A nanobody against a MarR-type helix-turn-helix protein from Pseudonocardiaceae

An aspartate on one of the target's helices sat in the middle of this site, with side chains from both CDR2 and CDR3 of the starting nanobody resting against it. The target was a MarR-type helix-turn-helix protein from Pseudonocardiaceae, and the binder was a 125-residue VHH. All structures and outcomes here came from computation, not from an assay.

Target sequence: MSHPDPAETLRLLSMAKREASHRMEEALRAVGADIDRWRVLSLLVARGGCPMNVVAEHALLLAPKCSKLVDRMVAANLVLRRPDDLDRRRVLIFASARGREALTRWDAAVDEVGAQLAELLGEDAAVLDAVLRRLASGARSDPAASRTAG

Starting nanobody: QVQLVESGGGSVQAGGSLRLSCAASGTTFYIKAMGWFRQAPGKEREGVAALYVASGRTYYADSVKGRFTVSLDNAKNTVYLQMNSLKPEDTALYYCAASFSYFLGALSPEGYAYWGQGTQVTVSA

Structure prediction before any mutation:
Amino acid sequence: MSHPDPAETLRLLSMAKREASHRMEEALRAVGADIDRWRVLSLLVARGGCPMNVVAEHALLLAPKCSKLVDRMVAANLVLRRPDDLDRRRVLIFASARGREALTRWDAAVDEVGAQLAELLGEDAAVLDAVLRRLASGARSDPAASRTAG
Amino acid sequence: QVQLVESGGGSVQAGGSLRLSCAASGTTFYIKAMGWFRQAPGKEREGVAALYVASGRTYYADSVKGRFTVSLDNAKNTVYLQMNSLKPEDTALYYCAASFSYFLGALSPEGYAYWGQGTQVTVSA
């Protein structure tokens, strides 16, 4: 590596995240969505009902912001709240039928951004994915400490 | 839970064709991507072909472009790999894989959570 400055590496990661996020937001905005709502529906369609804390963690949102987002998504009939059959004190969030239909369209938009990035990166797309997964797994091995430190 | 079962492997002479099938069962409506991977003895598993279900977009390794075609039959929850103009270098154990998550690098094995047991393809000179 001809440029082993850790501060520069972290700056480049931030710039890359900013560029990818911009492309994602543009594509999702065109279909009436955004990254936060897409992450919520993706989780709920994949796993079924989830409590609010699981939704917040997956969407990378603090609890108050996630709660307000879910309220808006309920009002838009994209998600539902229902009591947990196993613990009636708990409330689970589910994707609605309309939410599942919306996610199909949103996923197609996300796939298009993925294709753009894959074309830009060529063979490096797979390498980037592997490296990012290693970094994310390291954070997950002690997520409370990692979130506090980072 | 998803179970993947490959079929269609076998032996063929160079220049021949084979079609692999991968039947998915279980909670298949959550699948976002399906891919074909291969591993030759002493080598690492490599991506061959993949598709994203929502867009229908397909991806191929350079070594197989123009010779291999991946396709999906949603009604049967089955992905196919049509392999034409086979070469001895294509000899490998072929695996089907599926993901419930979006990820970059459709040919990256790290993005796939569910794997079949594999089907052997042998191409003789």

Numbering runs sequentially along each chain rather than following an antibody scheme. Substitutions always refer to the binder, and each step was compared with the working design, meaning the best one up to that point.

The first step was Arg57Asp in CDR2, where the arginine formed a salt bridge with target Glu112 and lay against target Ala115. The prediction was that this variant would bind far more weakly than the working design. It had no reliable docked position, presumably because an attractive charge pair had become a repulsive one on an acidic stretch of helix.

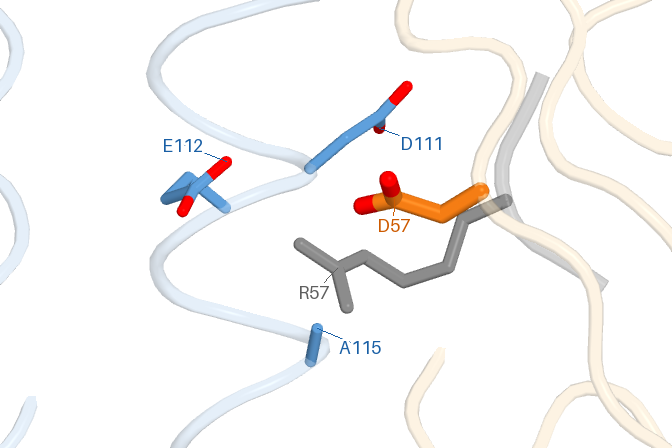
Arg57Asp beside target Asp111, Glu112 and Ala115, with the old side chain gray, the new one orange and target residues blue. In every panel, a dashed line is a polar contact in that particular model; the text counts only contacts that most of the models share.

The second step combined Tyr52Leu and Ala54Gly in CDR2 with Gly111Pro in CDR3. Tyr52 rested on target Asp111, Ala54 on target Asp107 and Ala108, and Gly111 only grazed target Arg133. Relative to the working design, predicted binding deteriorated. The complex could not be modelled with confidence. Thinner CDR2 packing or a proline constraining CDR3 could have been responsible, but neither was tested alone.

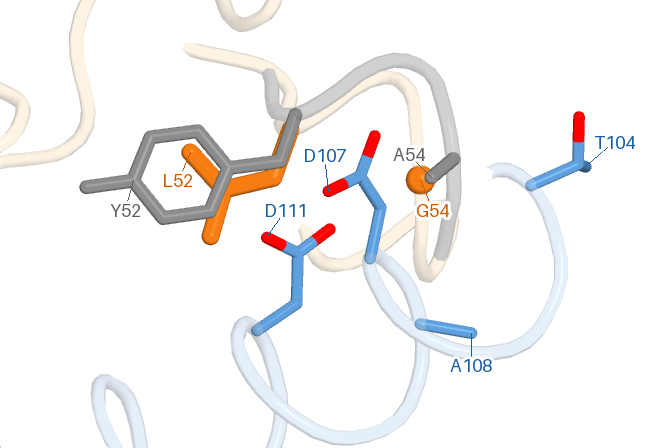
Ala54Gly and Tyr52Leu near target Thr104, Asp107, Ala108 and Asp111.

Next came Tyr102Trp in CDR3, where the tyrosine sat against target Val110 and Asp111. Introducing it increased the computed affinity, and it was carried forward. The tryptophan kept target Val110 and traded Asp111 for Trp38 and Gly114, so the larger ring probably suited this nonpolar patch better. Nearby, binder Leu104 gained contact with target Ala125 but lost its backbone hydrogen bond to target Asp129.

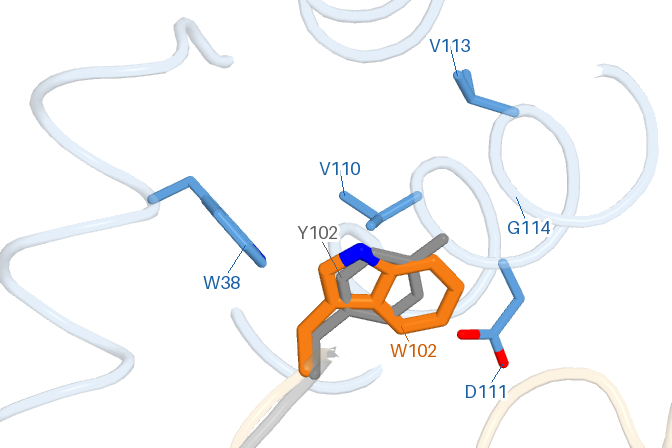
Tyr102Trp among target Trp38, Val110, Asp111, Val113 and Gly114.

The fourth step, Gly105Ala, added a methyl group where CDR3 brushed past target Ala125 and Ala126. Honestly, the mutant looked like a big move backward in the prediction, and no convincing complex emerged. The loop may have needed glycine's backbone freedom or its close approach to the helix.

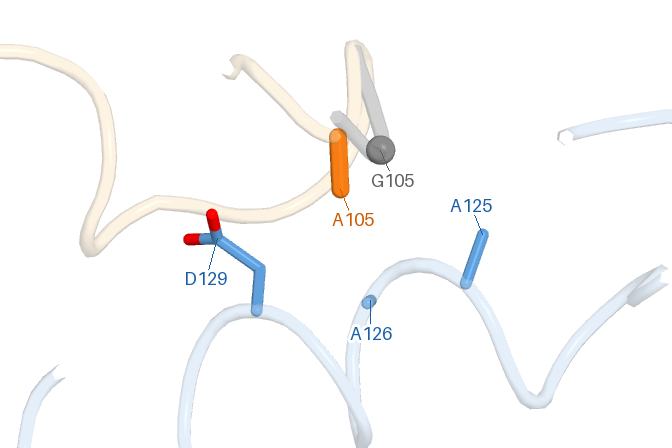
Gly105Ala laid onto the earlier design's pose, near target Ala125, Ala126 and Asp129.

Lys32Leu followed in CDR1. The lysine hydrogen-bonded to target Ser42 and both packed and formed a salt bridge with target Asp107. The substitution seemed to diminish predicted affinity sharply, and the binder's placement became uncertain. Leucine can make neither polar interaction, and it would probably have left the aspartate covered without a partner.

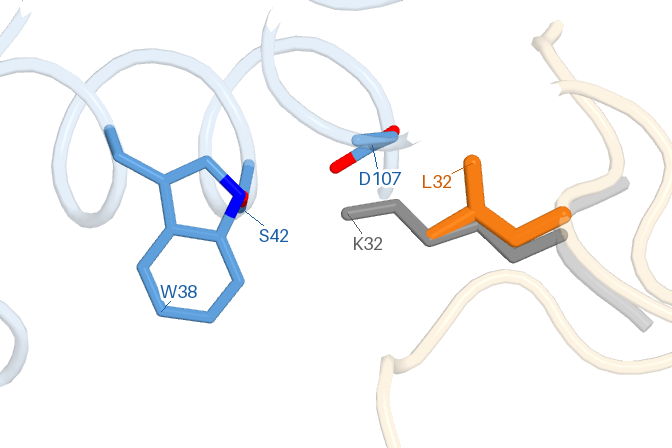
Lys32Leu near target Trp38, Ser42 and Asp107.

The sixth step was Ser55Asn in CDR2. The serine nestled against target Asp111, hydrogen-bonding to it through both backbone and side chain. With asparagine in place, the target was predicted to be engaged far worse, and no dependable pose was found. Asparagine can donate hydrogen bonds too, so the likely problem was its greater size and different geometry.

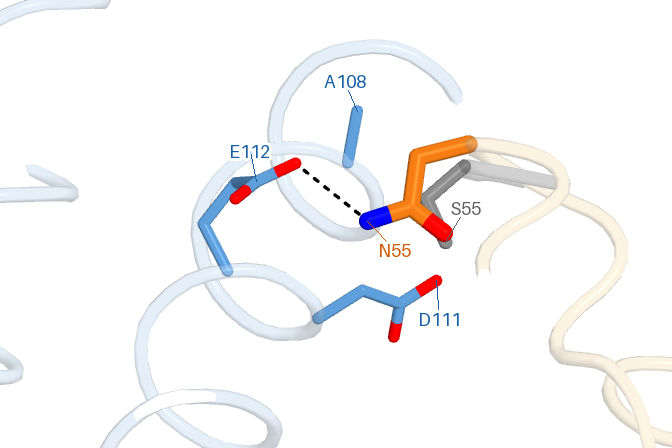
Ser55Asn beside target Ala108, Asp111 and Glu112.

Arg57Glu again replaced the arginine that paired with target Glu112 and lay on target Ala115. This variant was expected to bind much more weakly than the working design, and it too lacked a trustworthy pose. A longer acid fared no better than aspartate, which pointed to charge, though lost attraction and added repulsion could not be told apart.

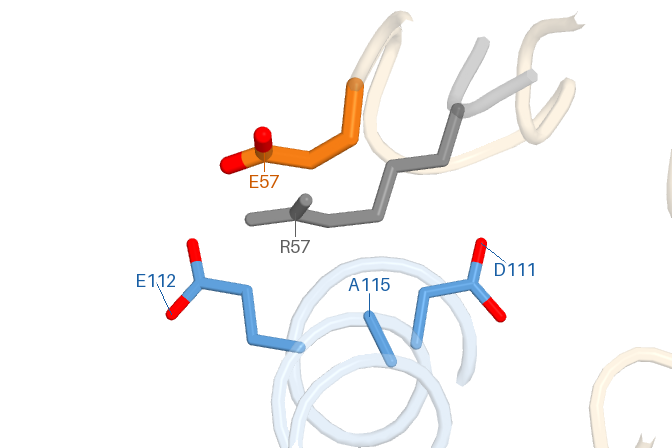
Arg57Glu beside target Asp111, Glu112 and Ala115.

The eighth step, Ser55Tyr, put an aromatic ring in place of the serine bonded to target Asp111. Computed binding fell steeply, with no settled placement on the target. Tyrosine's hydroxyl sits much farther from the backbone. Together with the asparagine result, this suggested that the spot needed a short hydrogen-bond donor.

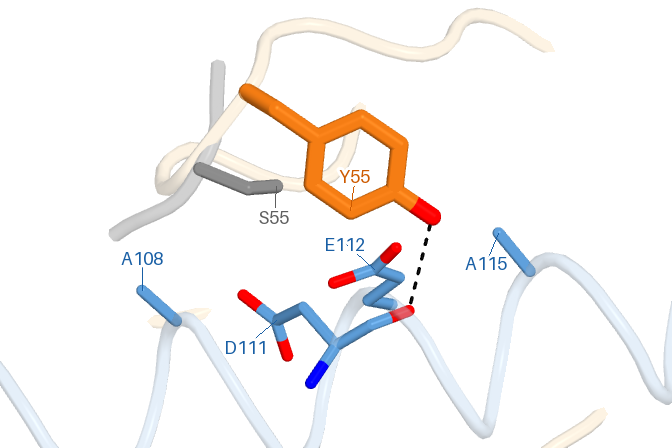
Ser55Tyr near target Ala108, Asp111, Glu112 and Ala115.

Ser101Trp changed a CDR3 residue that had no consistent contact with the target. It raised the predicted affinity and joined the working design. The new ring lay against target Leu43, Ala46 and His58, probably burying a largely nonpolar surface that serine had been too short to reach.

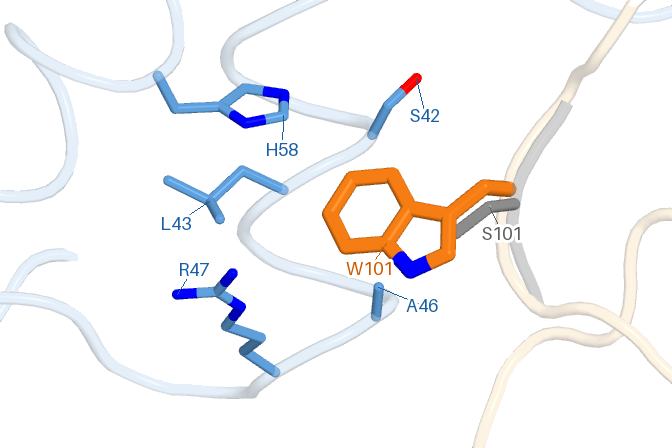
Ser101Trp near target Ser42, Leu43, Ala46, Arg47 and His58.

The tenth step combined Phe29Trp in CDR1 with Ser55Asn and Gly105Glu. Phe29 made no lasting contact, Ser55 held target Asp111, and Gly105 skimmed target Ala125 and Ala126. The modelled mutant looked like a major setback and gave no credible complex. Ser55Asn had already been damaging alone, so little could be learned about the other two.

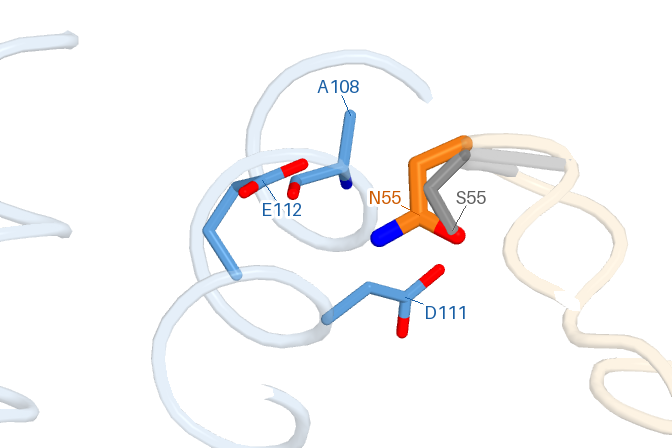
Ser55Asn laid onto the earlier design's pose, beside target Ala108, Asp111 and Glu112.

Trp101Asp, Trp102Tyr and Ser108Met came together in CDR3. Trp101 covered target Leu43, Ala46 and His58, Trp102 touched target Met24, Trp38 and Val110, and Ser108 rested on target Ala126. The set appeared to cut computed affinity severely, leaving the docking unresolved. Removing both tryptophans, each helpful when introduced alone, was the likely cause, although the methionine may have contributed.

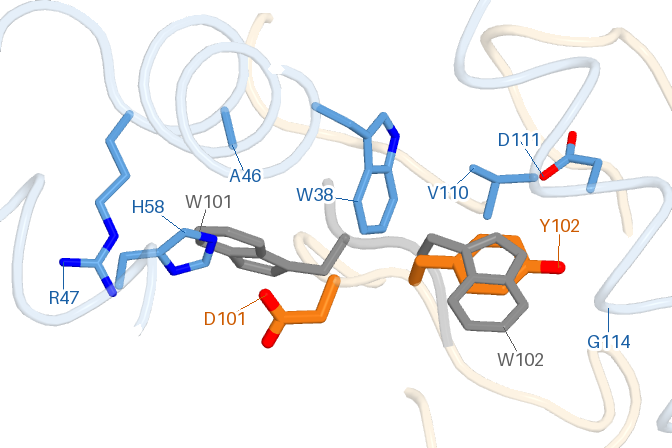
Trp102Tyr and Trp101Asp with target Trp38, Ala46, Arg47, His58, Val110, Asp111 and Gly114.

The twelfth step joined Tyr30Arg in CDR1 to Phe103Tyr and Leu104Met in CDR3. Tyr30 leaned on target Val45, Phe103 on target Asp129, and Leu104 on target Leu117 and Ala125. With these in place, modelled engagement was far poorer than for the working design. Arg30 only skimmed target Val45, Ala46 and Arg47, and Tyr103 hardly reached target Asp129 and Arg133. Met104 touched target Leu117 and Leu121, and its backbone bonded to target Asp129. Binder Ser55 picked up target Ala108 but lost its backbone bond to target Asp111. That loss and the looser aromatic packing may have outweighed the gains.

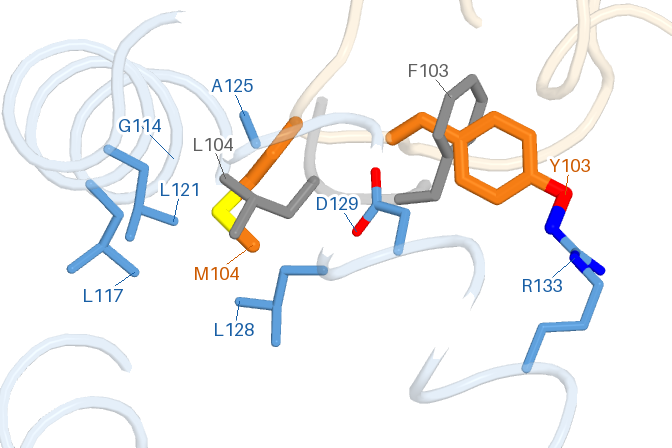
Leu104Met and Phe103Tyr near target Gly114, Leu117, Leu121, Ala125, Leu128, Asp129 and Arg133.

Gly105Ala then came up again, now with Trp101 present and the glycine still just brushing target Ala125 and Ala126. The variant was predicted to bind far more weakly than the working design. Ala105 packed on both alanines and made a backbone hydrogen bond to target Asp129, but the whole binder shifted. Despite some new contacts elsewhere, binder Lys32 lost its bond to target Ser42 and its packing on target Asp107, and binder Phe100 left target Ala46. Making room for the methyl apparently disturbed the other side of the interface.

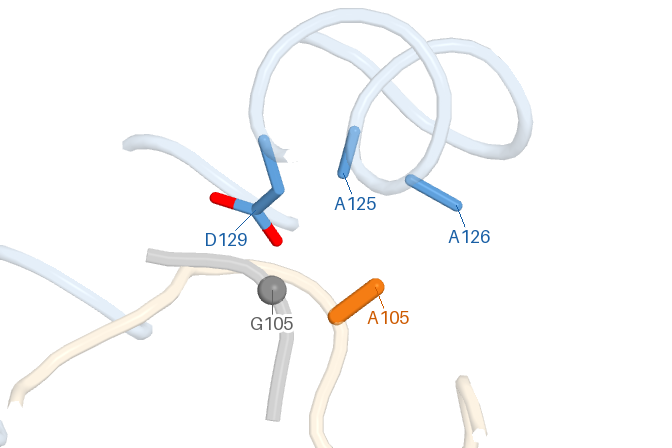
Gly105Ala beside target Ala125, Ala126 and Asp129.

The fourteenth step combined Phe29Asp, Tyr52Phe and Phe100Val, one in each CDR. Phe29 had no regular partner, Tyr52 lay on target Asp111, and Phe100 on target Ala46. Predicted binding improved, and all three were kept. Asp29 formed a salt bridge with target Arg100, while Phe52 and Val100 retained their predecessors' contacts. Binder Tyr30 now packed on target Leu103 and hydrogen-bonded to the backbone of target Leu103 and Thr104. Better anchoring of CDR1 was a plausible reason, but no single substitution could be credited.

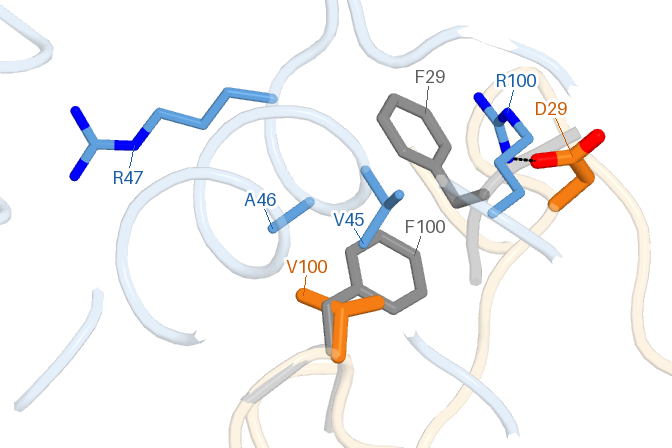
Phe29Asp and Phe100Val near target Val45, Ala46, Arg47 and Arg100.

Phe52Tyr, Phe103Tyr and Gly111Asn followed. Phe52 rested on target Asp111, Phe103 lightly touched target Asp129 and Arg133, and Gly111 grazed target Arg133. Introducing them greatly decreased the computed affinity. Tyr52 stayed on target Asp111, Tyr103 packed on target Asp129, and Asn111 hydrogen-bonded to target Asp129 and Arg133. Binder Tyr30, however, gained target Ala46 while losing target Leu103 and Thr104. That may have been the cost, though the contacts did not clearly explain so large a drop.

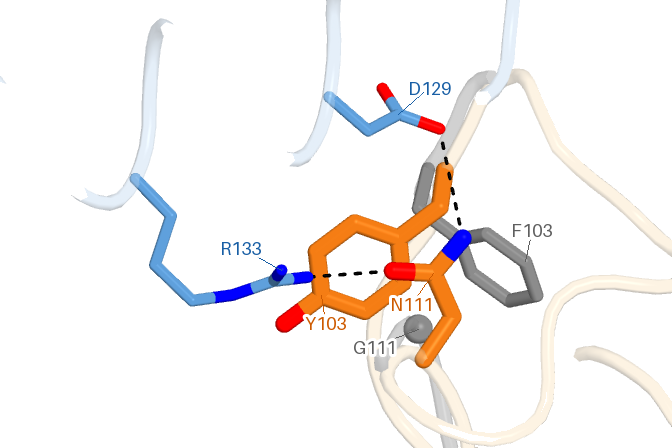
Gly111Asn and Phe103Tyr beside target Asp129 and Arg133.

The sixteenth step made Leu104Phe, Pro109Leu and Tyr112Gln in CDR3. Leu104 sat against target Gly114, Leu117 and Ala125, with a backbone bond to target Asp129, while the other two had no stable contacts. In the model, this mutant looked much worse than the working design. Phe104 reached target Leu117, Leu121, Ala125, Leu128 and Leu132 but lost the backbone bond, and Leu109 and Gln112 found no steady partners. Binder Tyr30 again let go of target Leu103 and Thr104. The bulkier ring may have reseated the binder, or the other substitutions may have removed support for the loop.

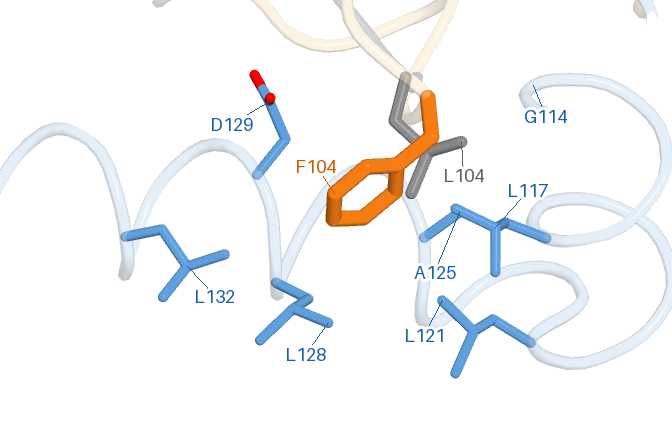
Leu104Phe among target Gly114, Leu117, Leu121, Ala125, Leu128, Asp129 and Leu132.

The best design overall was therefore the one from step fourteen, carrying Phe29Asp, Tyr52Phe, Phe100Val, Ser101Trp and Tyr102Trp. It was predicted to bind far better than the start, with a confidently modelled interface.

Final nanobody: QVQLVESGGGSVQAGGSLRLSCAASGTTDYIKAMGWFRQAPGKEREGVAALFVASGRTYYADSVKGRFTVSLDNAKNTVYLQMNSLKPEDTALYYCAASVWWFLGALSPEGYAYWGQGTQVTVSA

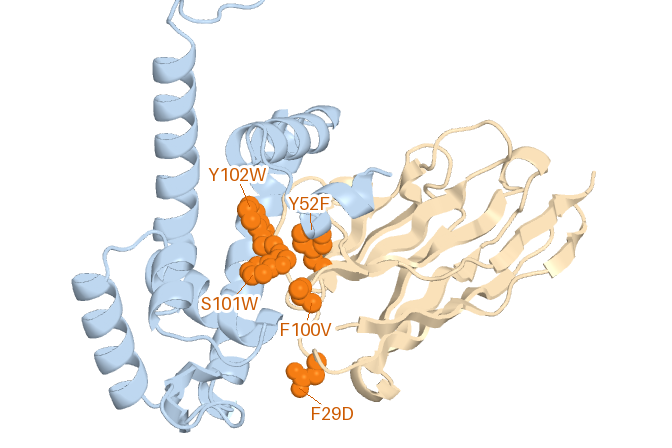
The whole final complex, with the target pale blue, the binder pale orange and the side chains that differ from the start as orange spheres.

For this target, the predictions favored matched polar partners along the acidic helix: binder Lys32 for target Asp107 and Ser42, a small serine at 55 for target Asp111, and Arg57 for target Glu112. In CDR3 they favored large aromatics, with Trp101 over target Leu43, Ala46 and His58, and Trp102 against target Met24, Trp38 and Val110. With less certainty, because the evidence came from combined substitutions, they supported binder Asp29 opposite target Arg100, Tyr30 against target Leu103 and Thr104, and leucine at 104 against target Leu117. They argued against acids at binder position 57, a nonpolar replacement at 32, larger side chains at 55 and even a methyl group at 105. New local contacts were a poor bargain whenever the established CDR1 contacts slipped.